Client: My target is a GAF domain-containing protein from Pseudomonadota. The site is largely hydrocarbon, with charged residues around it. How does a binder cover such a surface without crowding it or burying unpartnered polar groups? My starting design is a 91-residue minibinder.

Target: MTVLRDTAREIAGADGIAVVLREGEFCHYVAEDAIRPLWQGRRFRLKECLSGWAILNARSAVVPNVDTDPRLPAAAYRATSMRSVVMTPIGAPVPVAALGAYWCAWVEPGADTVQRLQALADLATAALDRLQAKPPEQIAS

Starting binder: MSKKIKKKVKKLEKLIKELFKVQESDLKIKYIRIYKNKKGDYVLEIEFNDDGELEIEAKNKEELDFNLSSLIFVVKWLIKIQRIKKKRRKQ

Backbone model:
Amino acid sequence: MTVLRDTAREIAGADGIAVVLREGEFCHYVAEDAIRPLWQGRRFRLKECLSGWAILNARSAVVPNVDTDPRLPAAAYRATSMRSVVMTPIGAPVPVAALGAYWCAWVEPGADTVQRLQALADLATAALDRLQAKPPEQIAS
Amino acid sequence: MSKKIKKKVKKLEKLIKELFKVQESDLKIKYIRIYKNKKGDYVLEIEFNDDGELEIEAKNKEELDFNLSSLIFVVKWLIKIQRIKKKRRKQ
């Protein structure tokens, strides 16, 4: 827990960050940076996870207490040390991914925290658009 | 500009170069720079070898630091995403 990283986890003051990709009817937890393991590499049904909810609704989900929110698989979250989560969609107008921020304590993420995470998600959207831009092969003709 | 900011710019540049290698892309960074515009905002500018660019404004040094750290994080994840895509293409 004393390892400081140059990551969105550090910026958001979160204990964990995860990126989730939409893959058909599944959410694939493809990357994480957390003080304790989450579920990197795991797949969950889109309709059965919080990241899927955020993607399908194109809205952030703010969960101060994972034990009481019906949108997430309670057993999966109880298996972690995480107690609060904010899940923000990535991609517009139709989200293709989600960014999750996680805390080991019960926090009440305020508007400032959610806005910061949305700004991070917006940067991710812009980077997807620009850094995976088409090659300049069209110039060769 | 602080040592921390300069270090983050170098890290970002390294990561974007790695991303383009993993993507097998013809894109190259011309440079990354930070300057103040006439409004006093910081501008993080990345210019590419085509006419593509990525510009991110920040009102102050704290927001600039946030943007750099966020972009570093995003590029690391884009690299992981691209590696997953390559695995799927082989299947």

Consultant: That depends on how each side chain fits. All structures and binding outcomes here are computed, not measured. Each step makes replacements in the binder and is compared with the incumbent, the best design so far.

Client: Take isoleucine 16 to leucine with valine 74 to tyrosine. Ile16 grazes target Leu131, and Val74 rests on target Ala124. What is the expected effect?

Consultant: Binding is expected to diminish greatly. Both new residues pack against those same partners, but binder Ser69 loses target Ile11. A tyrosine ring may be too bulky opposite the target helix, though either replacement could be responsible.

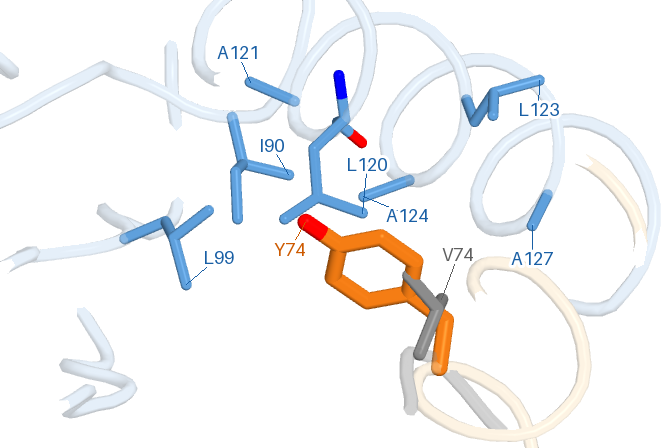
Valine 74 to tyrosine near target Leu120, Leu123 and Ala124, with the old side chain gray, the new one orange and target residues blue. Only one of the repeated predictions is pictured each time, with dashes for its possible hydrogen bonds; the text counts only contacts that most of the models share.

Client: Compare the incumbent with aspartate 26 to methionine plus lysine 85 to asparagine. Asp26 has no stable contact, and Lys85 brushes target Gln132. Which binds more tightly?

Consultant: Neither; they look equivalent in prediction, so the incumbent stays. Neither new residue engages the target consistently, which suggests peripheral positions.

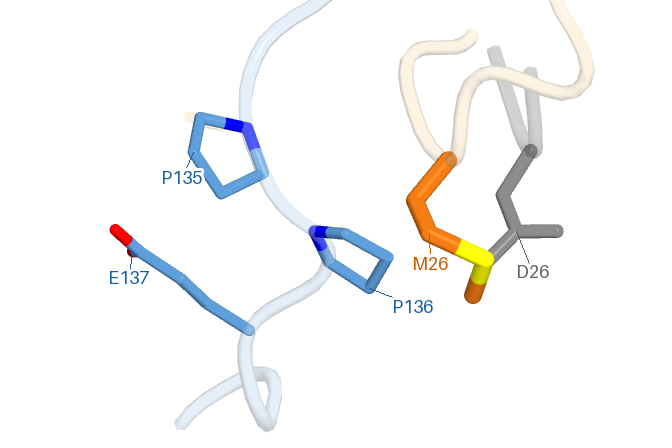
Aspartate 26 to methionine, with target Pro135, Pro136 and Glu137.

Client: How is binding affected by valine 74 to alanine with isoleucine 81 to asparagine? Val74 meets target Ala124, while Ile81 covers target Leu21 and Val30.

Consultant: Very negatively, in prediction. No reliable bound arrangement emerges. Shrinking one hydrophobic contact and making another polar plausibly undermines the binder's second helix as a docking surface.

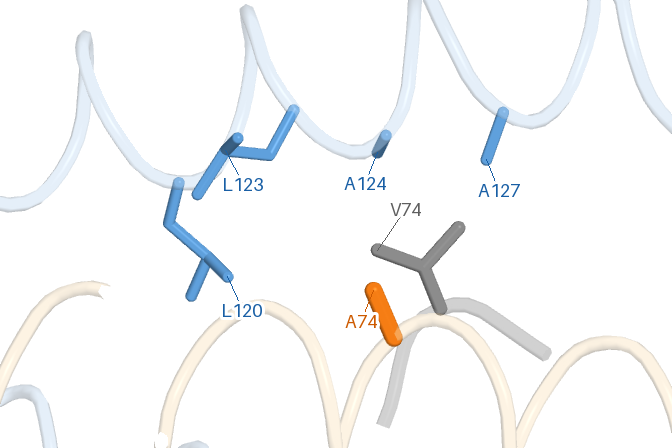
Valine 74 to alanine, with target Leu120, Leu123, Ala124 and Ala127.

Client: Consider lysine 8 to valine with phenylalanine 66 to alanine. Lys8 forms a salt bridge with target Asp6; Phe66 lies against target Ile11, Arg116 and Ala119. Would this outcompete the incumbent?

Consultant: No, it is predicted to lose. The salt bridge disappears and Ala66 hardly reaches target Ile11, although binder Leu71 picks up target Leu123. Either the lost charge pair or the lost ring could explain it.

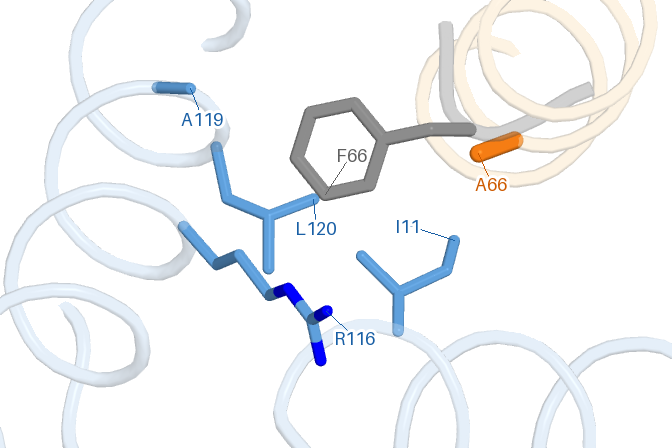
Phenylalanine 66 to alanine, with target Ile11, Arg116 and Ala119.

Client: Is isoleucine 16 to lysine with leucine 78 to valine likely to strengthen binding? Ile16 skims target Leu131, and Leu78 contacts target Ala127, Leu128 and Leu131.

Consultant: No, it is predicted to weaken it greatly. Lys16 finds no lasting partner, and the shorter Val78 keeps only target Leu131. Binder Lys8 gains a salt bridge to target Glu10, but binder Asp65 approaches that same negative charge, and several packing contacts vanish. The binder may be settling into a poorer fit.

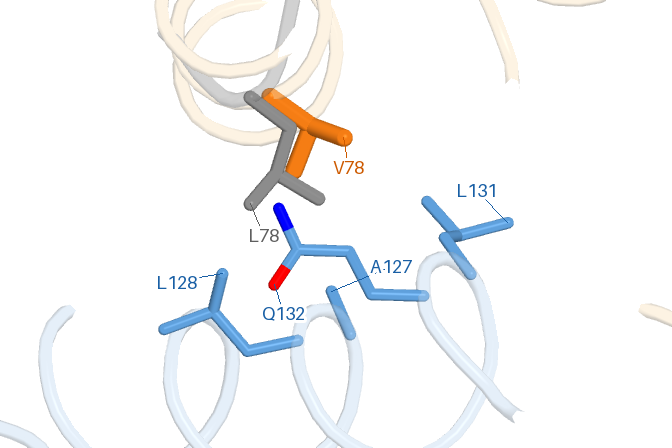
Leucine 78 to valine, with target Ala127, Leu128 and Leu131.

Client: Should I expect aspartate 26 to glycine with serine 70 to proline to leave binding intact? Asp26 holds no partner; Ser70 lightly touches target Ile11, Leu120 and Leu123.

Consultant: Expect a large change for the worse, with no dependable docking predicted. Proline lacks the backbone hydrogen a helix needs, so it may distort the second helix. The glycine's share is unresolved.

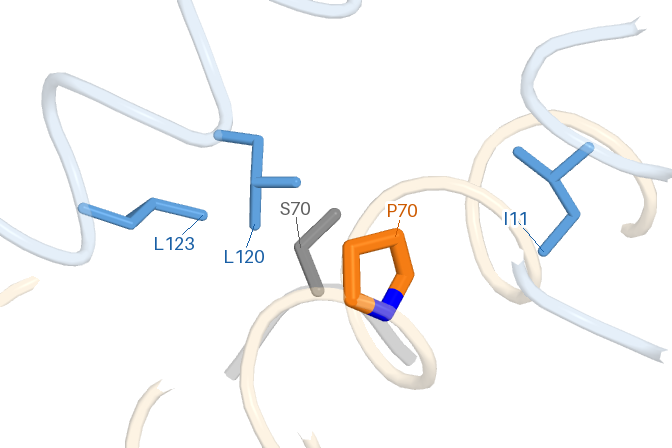
Serine 70 to proline, with target Ile11, Leu120 and Leu123.

Client: What should leucine 71 to valine with isoleucine 81 to phenylalanine do? Leu71 just reaches target Ala127, and Ile81 sits on target Leu21 and Val30.

Consultant: They are expected to diminish binding sharply, leaving no convincing complex. A rigid ring may fit poorly against those strand residues, and valine is also less favorable in a helix than leucine.

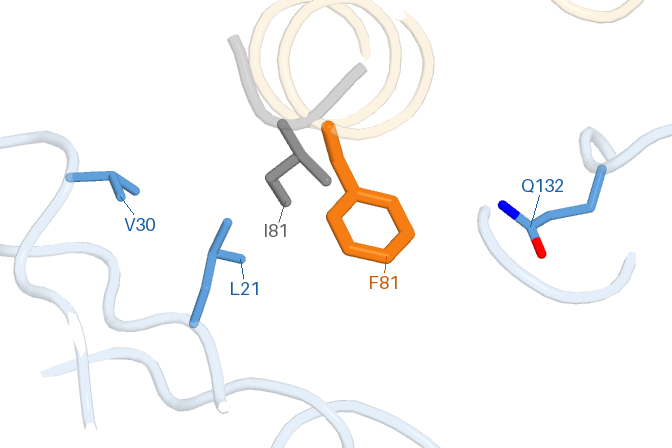
Isoleucine 81 to phenylalanine, with target Leu21, Val30 and Gln132.

Client: Take lysine 11 to proline with phenylalanine 73 to leucine. Lys11 grazes target Asp6, while Phe73 contacts target Ala8, Ile17, Val19, Leu99 and Leu120. Which binds more tightly, variant or incumbent?

Consultant: The incumbent, by a wide predicted margin. The variant has no trustworthy placement. Proline may disrupt the binder's first helix, so this says little about leucine at 73.

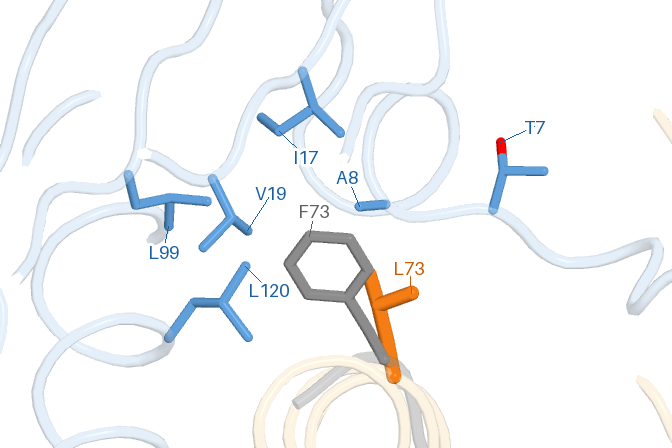
Phenylalanine 73 to leucine, with target Ala8, Ile17, Val19, Leu99 and Leu120.

Client: How is binding affected by phenylalanine 73 to tyrosine with lysine 80 to alanine? Phe73 occupies that hydrophobic patch, and Lys80 brushes target Val30, Ala31 and Gln40.

Consultant: It isn't, really, in prediction, and the incumbent stays. Tyr73 keeps only target Ile17, and Ala80 makes no regular contact. The original ring's broad packing may therefore be dispensable.

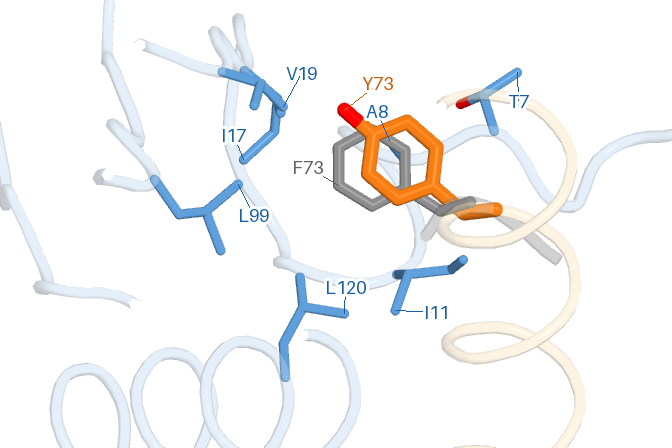
Phenylalanine 73 to tyrosine, with target Ala8, Ile17, Val19 and Leu99.

Client: Would leucine 27 to alanine with leucine 78 to tyrosine outcompete the incumbent? Leu27 has no steady partner; Leu78 meets target Ala127, Leu128 and Leu131.

Consultant: No, the prediction is that it loses. Ala27 remains unengaged. Tyr78 packs on target Leu128 and Gln132 and hydrogen bonds to the latter, but gives up Ala127 and Leu131. An exposed hydrogen bond, competing with water, may not repay that packing.

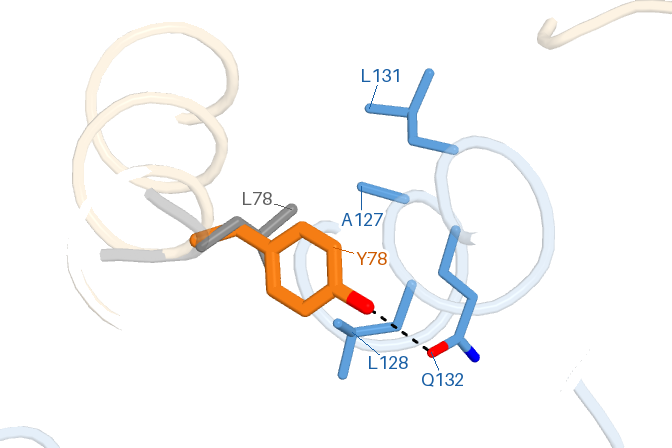
Leucine 78 to tyrosine, with target Ala127, Leu128, Leu131 and Gln132.

Client: Is isoleucine 16 to valine with isoleucine 81 to tyrosine likely to strengthen binding? Ile16 skims target Leu131; Ile81 spans target Leu21 and Val30.

Consultant: No, weaker binding is predicted. Val16 loses touch and Tyr81 retains only target Leu21, which binder Trp77 also reaches. Asparagine, phenylalanine and tyrosine at 81 all appear in losing pairs, suggesting that isoleucine's shape suits this surface.

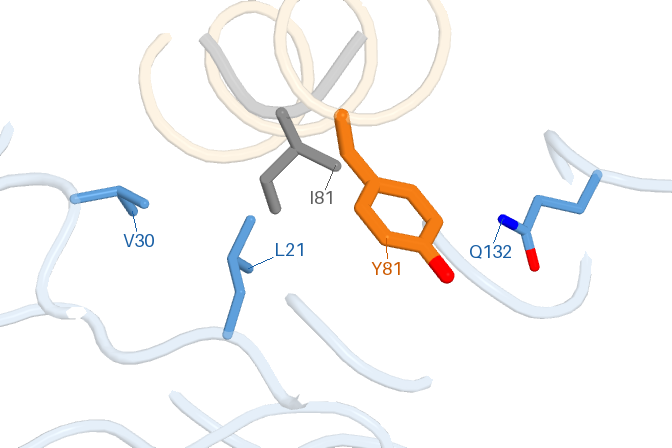
Isoleucine 81 to tyrosine, with target Leu21, Val30 and Gln132.

Client: Consider leucine 19 to tyrosine with serine 69 to asparagine. Leu19 lies against target Leu131, and Ser69 against target Ile11. Should I expect binding to hold or change?

Consultant: Expect a large change for the better, making this the incumbent. Both replacements keep their partners, while binder Gln23 gains packing and a hydrogen bond to the backbone of target Ala133. The larger side chains may seat the binder better, but their contributions cannot be separated.

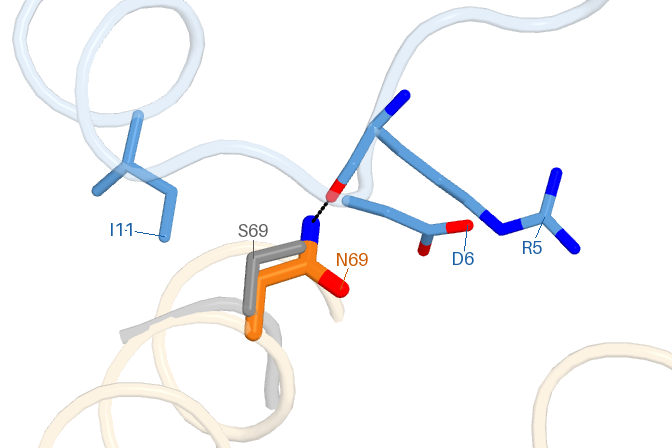
Serine 69 to asparagine, with target Arg5, Asp6 and Ile11.

Client: On that design, what is the expected effect of isoleucine 56 to alanine with phenylalanine 66 to leucine? Ile56, on a binder strand, contacts target Leu123; Phe66 covers target Ile11, Arg116 and Ala119.

Consultant: Binding is expected to fall steeply. Ala56 scarcely reaches its partner, and Leu66 keeps only target Ile11. Binder Leu54 gains target Ala127, but binder Gln23 loses its hydrogen bonds to the target backbone. Trimming both side chains may let the binder shift.

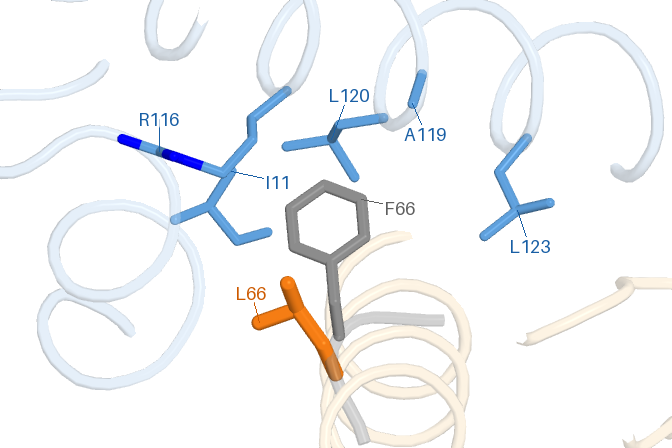
Phenylalanine 66 to leucine, with target Ile11, Arg116 and Ala119.

Client: Now pair isoleucine 56 to alanine with valine 74 to isoleucine. The originals touch target Leu123 and Ala124, respectively. Does the variant or the incumbent bind more tightly?

Consultant: Neither; they are predicted to be equivalent, so neither replacement is kept. Ala56 again loosens its contact, while Ile74 reaches target Leu120, Leu123 and Ala124. Its extra carbon may offset that loss, or position 56 may matter little, which would implicate Leu66 in the previous step.

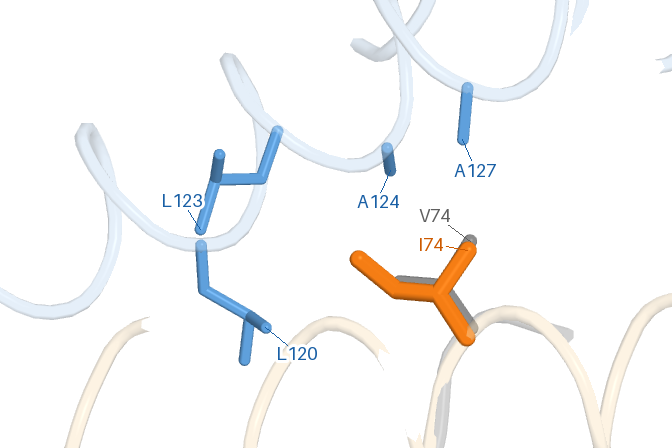
Valine 74 to isoleucine, with target Leu120, Leu123 and Ala124.

Client: How is binding affected by asparagine 69 to tryptophan with tryptophan 77 to tyrosine? Asn69 meets target Ile11, and Trp77 meets target Val19 and Ile90.

Consultant: Very negatively, according to the prediction. Trp69 adds target Thr7, and Tyr77 trades target Ile90 for Ala31. Binder Tyr19 gains a hydrogen bond to target Gln132, yet binder Gln23 loses its backbone bonds. Redistributing aromatic bulk along the helix may tilt the interface.

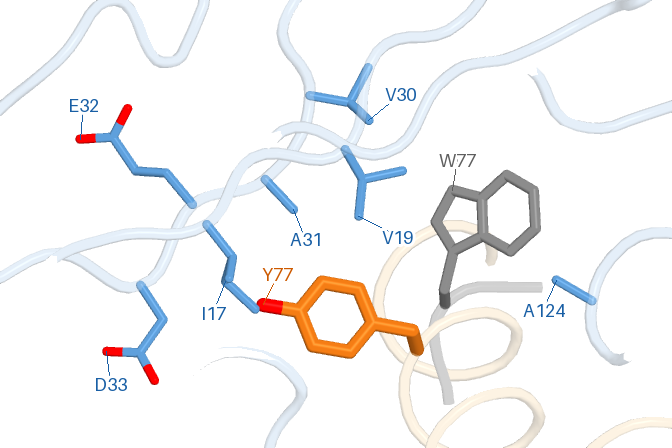
Tryptophan 77 to tyrosine, with target Ile17, Val19 and Ala31.

Client: Take phenylalanine 20 to arginine with arginine 88 to glutamate. Phe20 rests on target Leu131; Arg88 forms a salt bridge with target Glu23 and a hydrogen bond with target His28. Would this outcompete the incumbent?

Consultant: No, it is expected to lose. Arg20 makes no stable contact. Glu88 pairs with target Arg43 but sits near the like charge of target Glu23. Repulsion and reduced coverage of target Leu131 could both contribute.

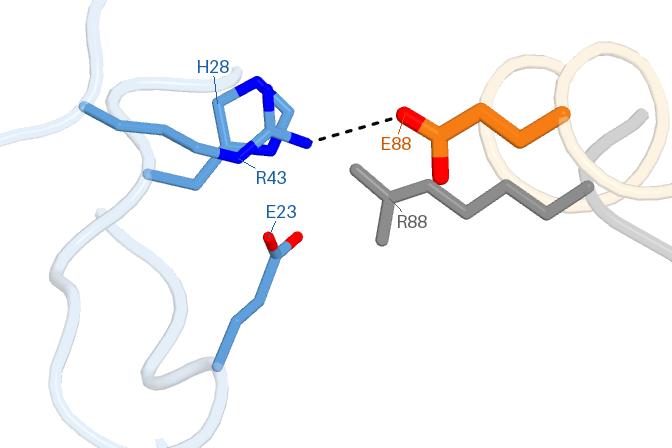
Arginine 88 to glutamate, with target Glu23, His28 and Arg43.

Client: Is phenylalanine 73 to valine with valine 74 to isoleucine likely to strengthen binding? In the incumbent, Phe73 contacts target Ala8 and Leu120, and Val74 contacts target Ala124.

Consultant: Yes, stronger binding is predicted, and both replacements are kept. Val73 meets target Ile11, Ile74 spans target Leu120, Leu123 and Ala124, and binder Trp77 gains target Ile17 and Leu99. Removing the ring may make room for the tryptophan while isoleucine fills in alongside, though neither replacement is tested alone.

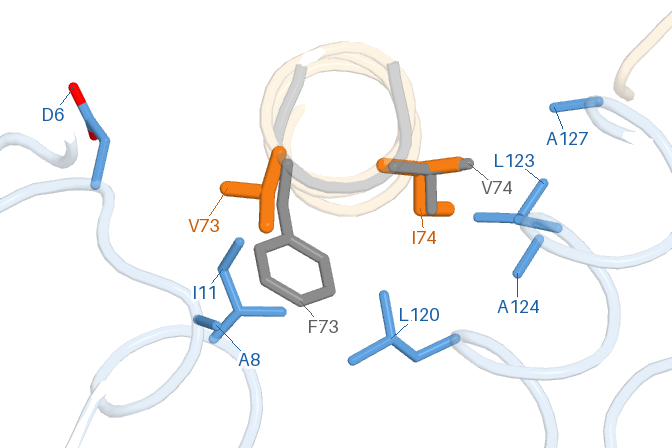
Phenylalanine 73 to valine and valine 74 to isoleucine, with target Ala8, Ile11, Leu120, Leu123 and Ala124.

Client: Which design is best overall?

Consultant: That one, carrying Tyr19, Asn69, Val73 and Ile74. It is predicted to bind far better than the start, with a confidently modelled interface.

Final binder: MSKKIKKKVKKLEKLIKEYFKVQESDLKIKYIRIYKNKKGDYVLEIEFNDDGELEIEAKNKEELDFNLNSLIVIVKWLIKIQRIKKKRRKQ

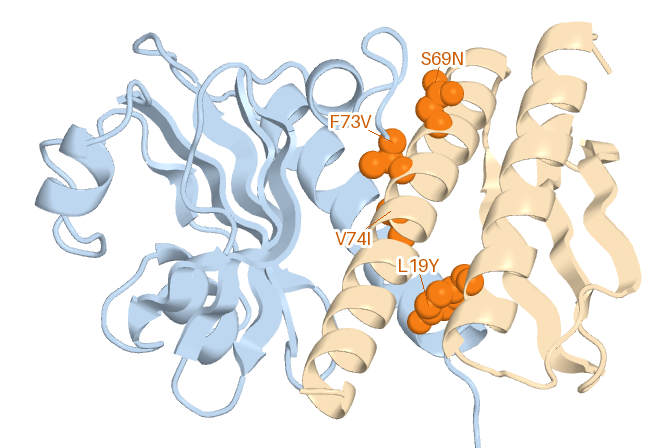
The final complex, with the target pale blue, the binder pale orange and side chains that differ from the start as orange spheres.

Client: So what does this target want from a binder?

Consultant: The predictions favor a closely fitted hydrophobic face on the binder's second helix. That means aromatic Phe66 over target Ile11, Arg116 and Ala119, and broad Trp77 against target Ala8, Ile17, Val19 and Leu99. Compact Val73 and Ile74 lie between them, followed by aliphatic Leu78 at target Ala127 and Ile81 across target Leu21 and Val30.

They also favor surrounding target Leu131 with binder Ile16, Tyr19, Phe20 and Phe48. At the margins, binder Asn69 adjoins target Ile11, binder Gln23 hydrogen bonds to the target backbone, and binder Asp50 and Arg88 pair with target Arg130 and Glu23.

Since every replacement comes in a pair, the warnings are inferences. The predictions disfavor helical prolines, rings at binder positions 74, 78 and 81, smaller side chains at 66 and 77, charges at 16 and 20, and a negative charge at 88.